# Designing an antibody against a bacterial acyltransferase

Target acyltransferase: MITPSELISFPGGRLEIGNSVYINRGTTISAFKSVTIGNNCQIGTHCIITDNDLHSAEDHLARPESRPVVIEDDTWLGTRVIVLKGVTIGRGSSIGAGSVVTRSIPRHSIAAGVPARVIRRLETR

Starting Fv (H: heavy, L: light, each numbered sequentially; unprefixed residues belong to the target): VH: QVQLVQSGPEVKKPGTSMKISCKASGFTFTNYAVQWVRQARGQRLEWIGWILIRVNLKNYAQKFQERVTITRDMSTSTAYMELSSLRSEDTAVYYCAAISTSDDSKEYWGQGTLVTVSS VL: DIQMTQSPSSLSASVGDRVTITCRASQSGISIYNWYQQKPGRAPKLLIYAISNLQSGVPSRFSGSGSGTDFTLTISSLQPEDFATYYCQQEYGRLATFGQGTKLEIK

Predicted structure:
Amino acid sequence: MITPSELISFPGGRLEIGNSVYINRGTTISAFKSVTIGNNCQIGTHCIITDNDLHSAEDHLARPESRPVVIEDDTWLGTRVIVLKGVTIGRGSSIGAGSVVTRSIPRHSIAAGVPARVIRRLETR
Amino acid sequence: QVQLVQSGPEVKKPGTSMKISCKASGFTFTNYAVQWVRQARGQRLEWIGWILIRVNLKNYAQKFQERVTITRDMSTSTAYMELSSLRSEDTAVYYCAAISTSDDSKEYWGQGTLVTVSS
Amino acid sequence: DIQMTQSPSSLSASVGDRVTITCRASQSGISIYNWYQQKPGRAPKLLIYAISNLQSGVPSRFSGSGSGTDFTLTISSLQPEDFATYYCQQEYGRLATFGQGTKLEIK
């Protein structure tokens, strides 16, 4: 289920969203190259998920570089989480509210902070 | 050689502003966050705020929200912290610290800058 | 801002002792807890990041743990160079807060 949010795929970009994904109010997802969200993900309010740099207006050259973003199955993002370019958030991971994810997070992990860092690995059966 | 070098000590009058520079060398500045921390003589560390360099994202502690501005200049690999409306209780050593956005093990601290606010 | 209570505020201990310092947050949630060591006239030095991760170059006698609102730094066998002031730092919601510090003294 997707509540009022901005889902943007620019020319040449690809945005894929799996099954049973919940995207809460105020979230922005921008795909300049590729953003993929797997199945059963829950994305909090006012998140920003983007495969390029957040600010692009300072550079008179046209495009900042884009790198694909992947949010794997069963991932939970807290409110106001920012996922930056080139990040893969591994299956079954949770990201604390307000975090800025600047690098990939292993599967089955809890991460938080600016920059986000893993605080615990979850055991799976 | 990795370094964060801060600008030198300052003596300021109440009601004025001060601005401290924090120049990075030996690492890719855009891949870091810079936080600012102060410590008055004999007192605890006090967090002021930070800036995430690549995306110019900033947050400030509520206590400083109305008086602090943190900026960066990517062409000179320098972060700045400006504190306005100075008071005597702003007398402290001010530190900058760079925290890698790609490697949890990399955190570097500047040498500290003493700011003295007196009439 | 989040309120942090660090205890004890000072502690006297002997070389070889096991020491535990506690940091308690005013609210629970998914948060980062870091521990810093500071010697007089020097910048703080990161010891433990993200609750339990030992920073590069820090001796293994230092460890961090905790969950919920209660977090600890443990020094398993004090060395002469460990007498310093220790601070916890919480990161939550893009903000950070230091505890009031624990001065660890020889005796």
């Amino acid at each position: 289920m997707i509540t009022p949010s901005e889902l943007i795929s620019f020319p040449g970009g690809r945005l894929e969203i799996g099954n049973s994904v919940y995207i809460n109010r105020g979230t922005t997802i921008s795909a300049f190259k590729s953003v993929t969200i797997g199945n059963n993900c829950q994305i909090g309010t006012h998140c920003i998920i983007t495969d390029n740099d957040l600010h692009s207006a300072e550079d008179h050259l046209a495009r900042p570089e884009s790198r694909p973003v992947v949010i794997e199955d069963d991932t939970w993002l807290g409110t106001r989480v920012i996922v930056l370019k080139g990040v893969t958030i591994g299956r079954g991971s949770s990201i604390g509210a307000g975090s800025v994810v600047t690098r990939s997070i292993p599967r089955h992990s809890i991460a938080a902070g600016v920059p986000a860092r893993v605080i615990r690995r979850l055991e799976t059966r | 050689q990795v370094q964060l070098v801060q600008s030198g000590p300052e003596v300021k009058k109440p009601g004025t502003s001060m601005k401290i520079s924090c120049k990075a060398s030996g690492f890719t500045f855009t891949n870091y966050a810079v936080q600012w921390v102060r410590q008055a003589r004999g007192q605890r560390l006090e967090w002021i705020g930070w800036i995430l360099i690549r995306v110019n994202l900033k947050n400030y502690a509520q206590k400083f929200q109305e008086r602090v501005t943190i900026t960066r200049d990517m062409s000179t690999s320098t972060a700045y912290m400006e504190l306005s409306s100075l008071r005597s209780e702003d007398t402290a050593v001010y530190y900058c610290a760079a925290i890698s956005t790609s490697d949890d093990s990399k955190e570097y601290w500047g040498q500290g800058t003493l700011v003295t606010v007196s009439s | 801002d989040i309120q942090m209570t660090q205890s004890p505020s000072s502690l006297s201990a002997s070389v070889g002792d096991r020491v535990t310092i506690t940091c308690r947050a005013s609210q629970s949630g998914i948060s980062i807890y870091n521990w810093y060591q500071q010697k007089p006239g020097r910048a703080p030095k990161l010891l433990i990041y993200a609750i339990s991760n030992l920073q590069s170059g820090v001796p293994s006698r230092f460890s961090g743990s905790g969950s919920g609102t209660d977090f600890t730094l443990t020094i398993s066998s004090l060395q002469p160079e460990d007498f310093a002031t220790y601070y916890c730092q919480q990161e939550y919601g893009r903000l950070a807060t230091f505890g009031q510090g624990t001065k660890l003294e020889i005796k």

Every structure and outcome here is a computer prediction, not a laboratory measurement.

## Trial 1

Q: Do H:phenylalanine 29 to serine, L:isoleucine 32 to leucine and L:arginine 94 to phenylalanine make a stronger partner than the reference, initially the starting design?

A: No, a far weaker one is predicted. L:Phe94 adds Val100 packing but loses arginine's hydrogen bond to the Arg80 backbone. L:Leu32 trades Ala112 for Gly113, and H:Thr101 leaves Thr102. H:29 in CDR-H1 has no steady contact either way, though serine might undermine that loop. No change can be singled out.

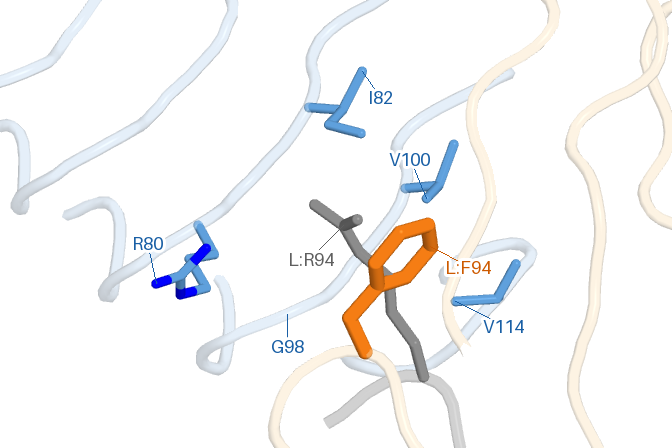
L:arginine 94 to phenylalanine near Arg80, Ile82 and Gly98, with the old side chain gray, the new orange and target residues blue. These views use one predicted model apiece and draw its polar contacts as dashes; the text goes by what most predictions agree on, which may be fewer bonds.

## Trial 2

Q: Is L:isoleucine 32 to asparagine, in CDR-L1, an upgrade?

A: Yes, a predicted upgrade, and the new reference. L:Asn32 still touches Ala112 and Ile119 but releases Arg117, whose salt bridge switches from L:Glu91 to H:Asp104. L:Glu91 now hydrogen-bonds to the Val114 backbone. A polar side chain may allow a better arrangement around this charged strand residue.

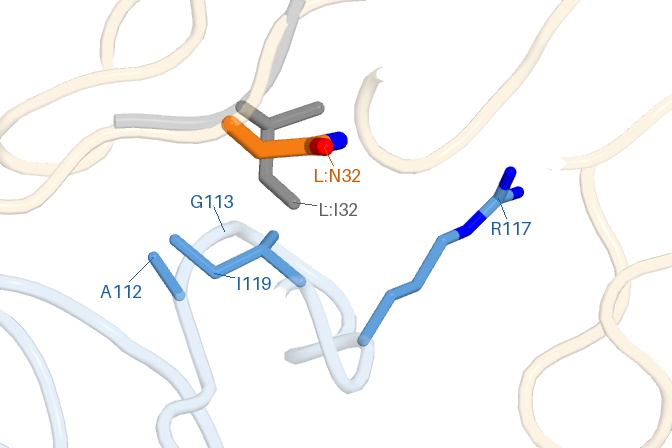
L:isoleucine 32 to asparagine near Ala112, Arg117 and Ile119.

## Trial 3

Q: What would you expect from H:alanine 33 to valine, in CDR-H1?

A: Expect stronger binding; this becomes the reference. Alanine makes no steady contact, whereas valine reaches Val114, probably filling a hydrophobic gap beside that loop. H:Trp50 and H:Leu52 also gain packing against Val100.

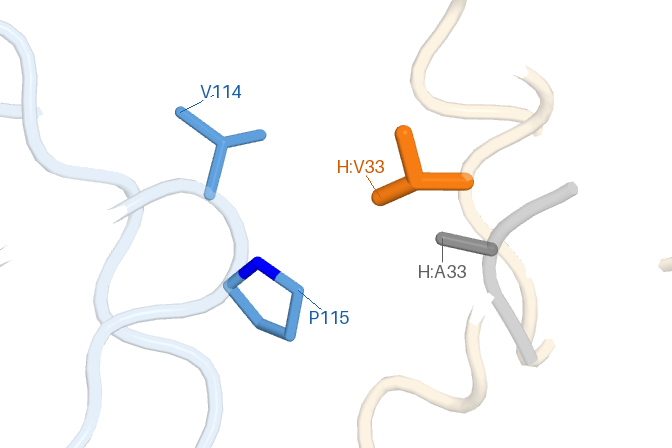
H:alanine 33 to valine near Val114 and Pro115.

## Trial 4

Q: Does L:glutamate 91 to glutamine, in CDR-L3, tighten or loosen binding?

A: Neither; predicted binding is similar, and the reference stands. Both side chains rest against Gly113 and hydrogen-bond to the Val114 backbone. With H:Asp104 pairing with Arg117, the charge here seems dispensable.

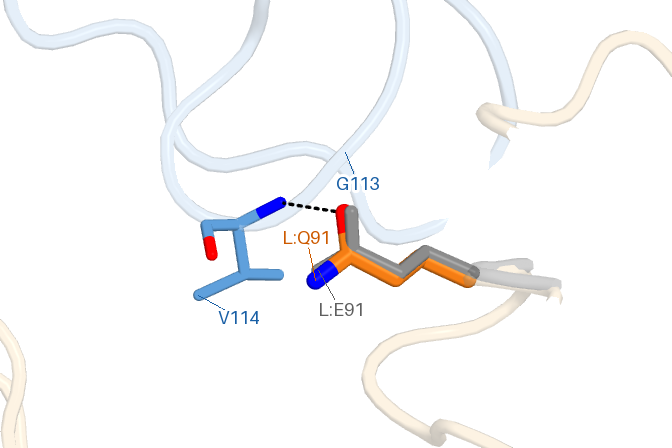
L:glutamate 91 to glutamine near Gly113 and Val114.

## Trial 5

Q: Do H:valine 33 to glycine, L:glutamate 91 to glutamine and L:alanine 96 to serine make a stronger partner?

A: No, a weaker one is predicted, so the reference stays. H:Gly33 loses Val114, L:Gln91 only grazes Gly113 and Val114, and L:96 remains out of steady contact. Since glutamine alone is neutral and valine improves on alanine, losing H:Val33 is the likeliest cause, though serine is untested alone.

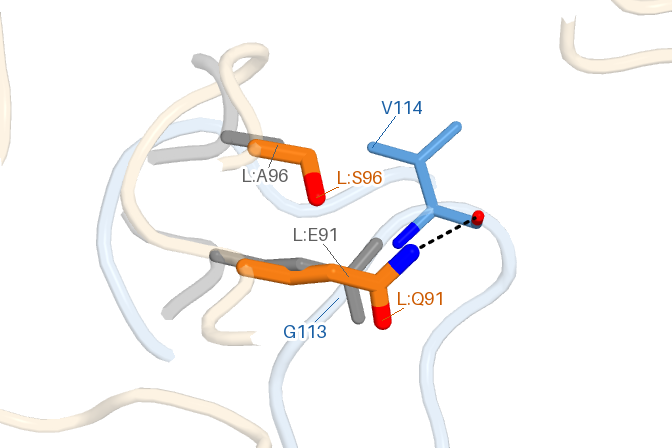
L:glutamate 91 to glutamine and L:alanine 96 to serine, with Gly113 and Val114.

## Trial 6

Q: Is L:glycine 93 to aspartate, in CDR-L3, an upgrade?

A: No, a predicted sideways move, and it is not kept. Aspartate preserves the backbone hydrogen bond with Ala97 and adds a salt bridge to Arg80. The cost of stripping water from the charges may cancel the gain.

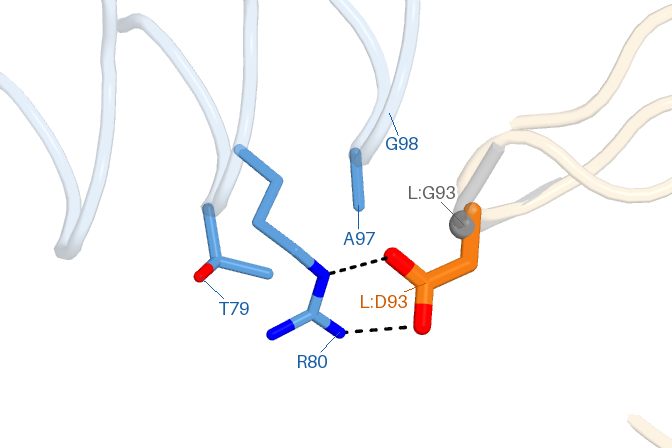
L:glycine 93 to aspartate near Arg80 and Ala97.

## Trial 7

Q: What would you expect from H:arginine 54 to asparagine, in CDR-H2?

A: Expect roughly unchanged binding; the reference stays. Arginine forms a salt bridge with Asp53 but sits near the positive Lys85. Asparagine offers Asp53 a hydrogen bond instead, perhaps giving up attraction and repulsion in similar measure.

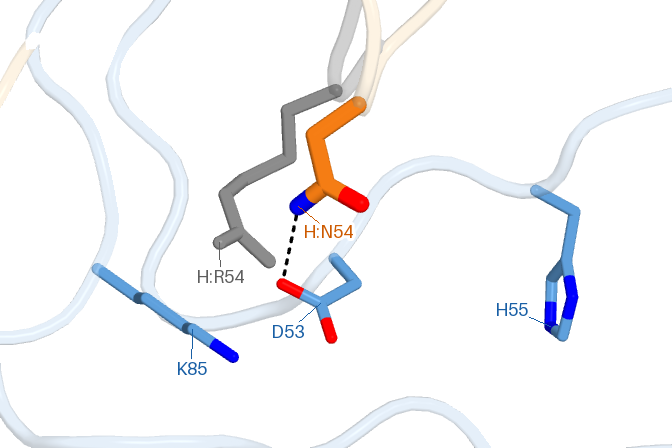
H:arginine 54 to asparagine near Asp53 and Lys85.

## Trial 8

Q: Do H:leucine 52 to tryptophan, H:serine 100 to tyrosine and L:arginine 94 to methionine tighten or loosen binding?

A: Predicted binding is far looser, and the variant is dropped. In the reference, H:Leu52 lies against Leu84 and Val100, H:Ser100 in CDR-H3 skims Pro115 and Arg117, and L:Arg94 meets Arg80, Ile82 and Gly98. The variant cannot be placed reliably, so its contacts are unknown. Crowding by the two aromatics is plausible but unproven.

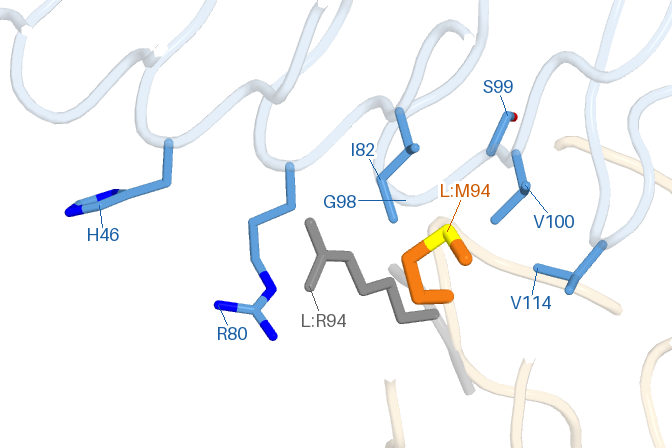
L:arginine 94 to methionine, overlaid on the earlier design's pose, near Arg80, Ile82 and Gly98.

## Trial 9

Q: Does H:arginine 54 to glycine make a stronger partner?

A: No, an equivalent one is predicted, and arginine stays. Glycine gives up both the Asp53 salt bridge and the proximity to Lys85, and only brushes His55. As with asparagine, the arginine appears to contribute little overall.

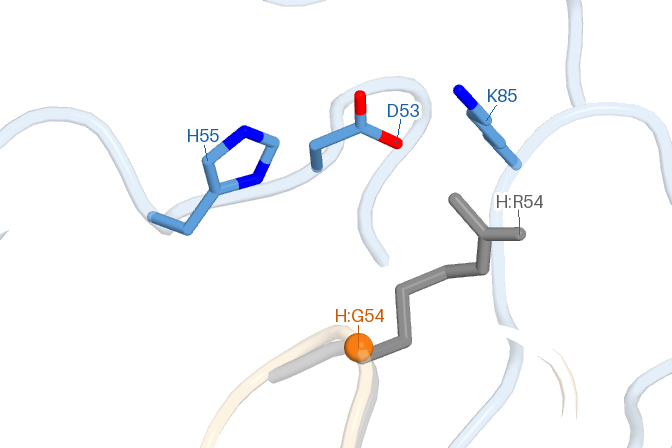
H:arginine 54 to glycine near Asp53, His55 and Lys85.

## Trial 10

Q: Are H:valine 55 to isoleucine, L:arginine 94 to phenylalanine and L:alanine 96 to phenylalanine together an upgrade?

A: Yes, a predicted upgrade, and all three enter the reference. H:Ile55 in CDR-H2 keeps Asp53 and reaches Leu84. L:Phe94 retains packing on Arg80, Ile82 and Gly98, removes a positive charge beside Arg80, and trades a hydrogen bond to that residue's backbone for one with Gly98. L:Phe96 newly meets Val114. Broader hydrophobic coverage may explain the gain, but no change earns sole credit; L:Phe94 also features in trial 1's steep decline.

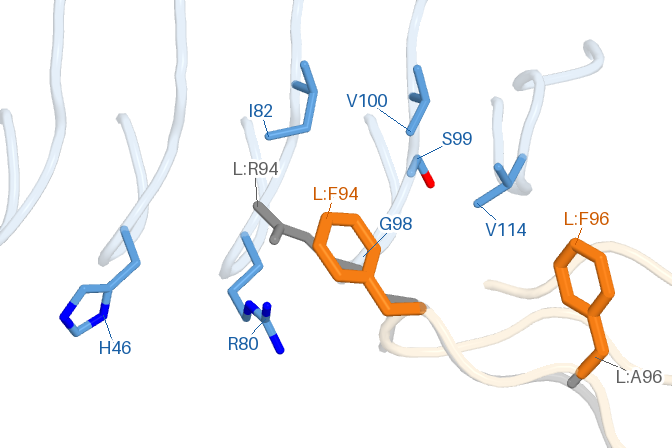
L:arginine 94 to phenylalanine and L:alanine 96 to phenylalanine near Arg80, Ile82, Gly98 and Val114.

## Trial 11

Q: What would you expect from L:phenylalanine 94 to methionine?

A: Expect about the same binding; phenylalanine stays. Methionine covers Arg80, Ile82 and Gly98 too, although the backbone hydrogen bond with Gly98 disappears. Neither that bond nor an aromatic ring seems essential.

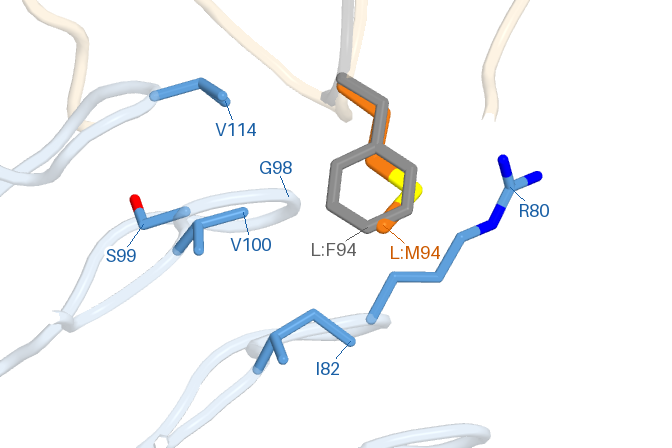
L:phenylalanine 94 to methionine near Arg80, Ile82 and Gly98.

## Trial 12

Q: Does L:phenylalanine 94 to glutamine tighten or loosen binding?

A: Neither, by prediction, so the reference holds. Glutamine still touches Gly98, loses Ile82, and hydrogen-bonds to Arg80's backbone and side chain. Polar bonding apparently substitutes for hydrophobic packing here.

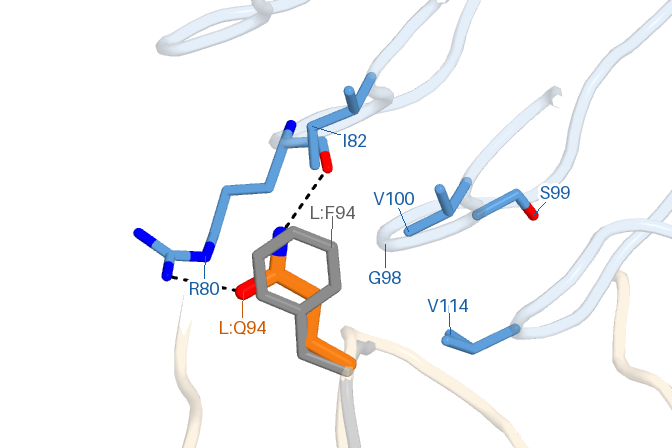
L:phenylalanine 94 to glutamine near Arg80, Ile82 and Gly98.

## Trial 13

Q: Do L:glycine 93 to asparagine, L:phenylalanine 94 to aspartate and L:phenylalanine 96 to isoleucine make a stronger partner?

A: No, a comparable one is predicted, and none is kept. L:Asn93 maintains the Ala97 backbone bond and hydrogen-bonds to Arg80, while L:Asp94 loses Ile82 but forms a salt bridge with Arg80. L:Ile96 loses Val114, and L:Tyr92 leaves Ala97. The polar gains may offset the lost packing.

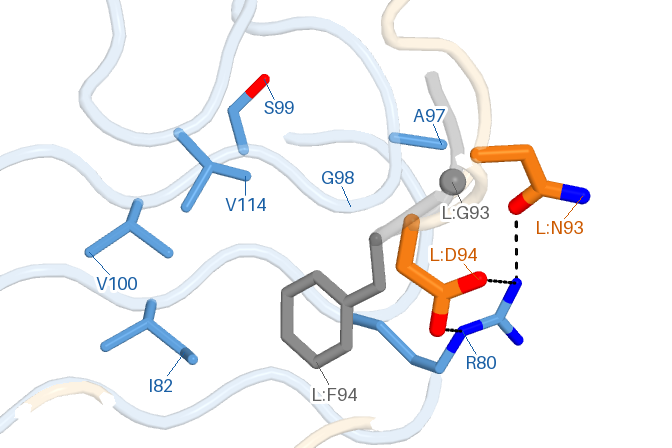
L:phenylalanine 94 to aspartate and L:glycine 93 to asparagine near Arg80, Ala97 and Gly98.

## Trial 14

Q: Are H:arginine 54 to histidine, L:tyrosine 92 to phenylalanine and L:phenylalanine 96 to threonine an upgrade?

A: No, a predicted downgrade, leaving the reference in place. H:His54 replaces the Asp53 salt bridge with a hydrogen bond, L:Phe92 loosens on Ala97, and L:Thr96 loses Val114. H:Ile55 also leaves Leu84, and L:Phe94 leaves Ile82. Because H:54 tolerates other replacements, the CDR-L3 changes are likelier causes, though neither is isolated.

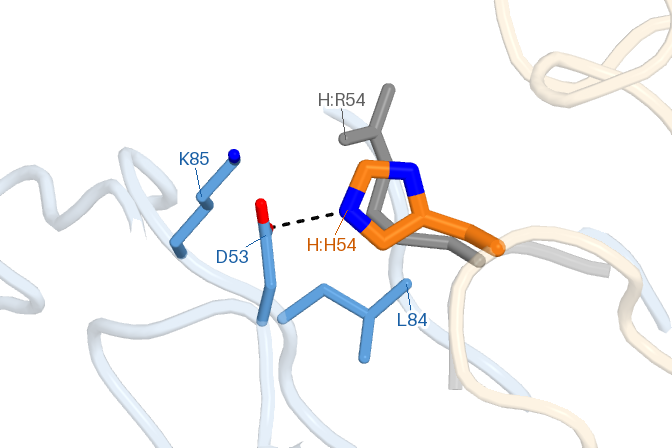
H:arginine 54 to histidine near Asp53, Leu84 and Lys85.

## Trial 15

Q: What would you expect from H:serine 102 to aspartate, L:tyrosine 92 to glutamine and L:glycine 93 to valine?

A: Expect weaker binding; the reference stays. H:Asp102 in CDR-H3, like serine, only grazes Arg103. L:Gln92 loses Ala97 packing, L:Val93 loses the Ala97 backbone bond, and L:Phe94 loses Ile82 and its Gly98 bond. Branched valine may distort CDR-L3 where aspartate and asparagine fit, but tyrosine's removal could matter too.

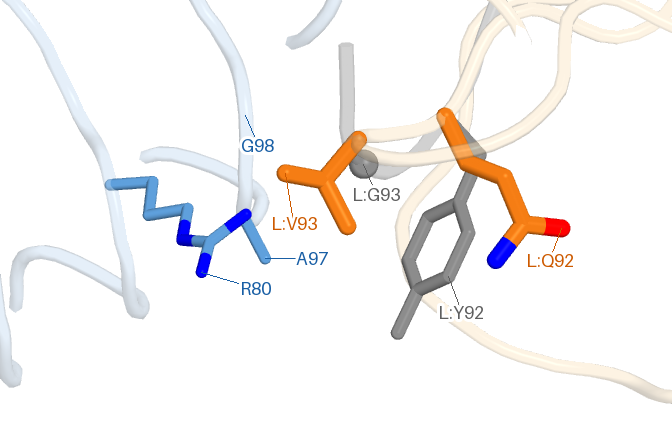
L:glycine 93 to valine and L:tyrosine 92 to glutamine near Arg80, Ala97 and Gly98.

## The best design

Trial 10 gives the best design, carrying H:Val33, H:Ile55, L:Asn32, L:Phe94 and L:Phe96. It is predicted to bind far better than the start, with a confidently modelled interface.

Final sequence: VH: QVQLVQSGPEVKKPGTSMKISCKASGFTFTNYVVQWVRQARGQRLEWIGWILIRINLKNYAQKFQERVTITRDMSTSTAYMELSSLRSEDTAVYYCAAISTSDDSKEYWGQGTLVTVSS VL: DIQMTQSPSSLSASVGDRVTITCRASQSGISNYNWYQQKPGRAPKLLIYAISNLQSGVPSRFSGSGSGTDFTLTISSLQPEDFATYYCQQEYGFLFTFGQGTKLEIK

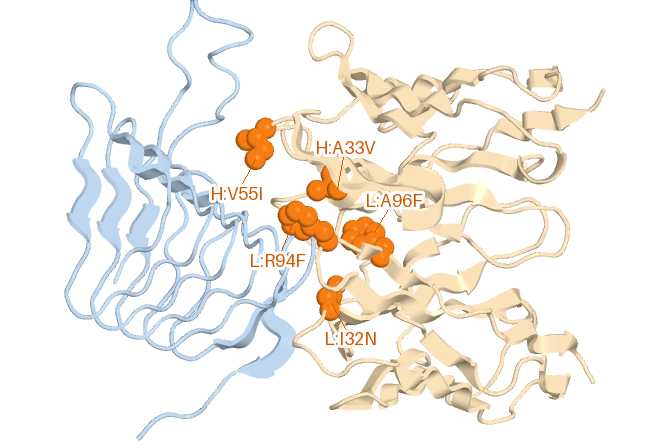
The final complex, with the target pale blue, the binder pale orange and side chains that differ from the start as orange spheres.

## What this target wants

The predictions favor hydrophobic cover for the Val114–Pro115 loop, most clearly valine at H:33, alongside H:Trp50, H:Ile99 and the replaceable L:Phe96. Aliphatic residues at H:52, H:55 and H:57 meet Val100, Leu84 and Ile82, while L:Ile30 meets Ile110.

They also favor asparagine over isoleucine at L:32, with acidic H:Asp104 pairing with Arg103 and Arg117. Backbone hydrogen bonds run from H:Thr101 to Thr102 and Arg103, and from L:93 to Ala97. L:91 takes glutamate or glutamine for its bond to Val114. H:54 and L:94 accept varied side chains, and adding a salt bridge to Arg80 brings no clear gain.

The changes to avoid are less certain, since each appears only in combination: glycine at H:33, bulky aromatics at H:52 and H:100, valine at L:93, replacement of L:Tyr92, and serine at H:29 with leucine at L:32.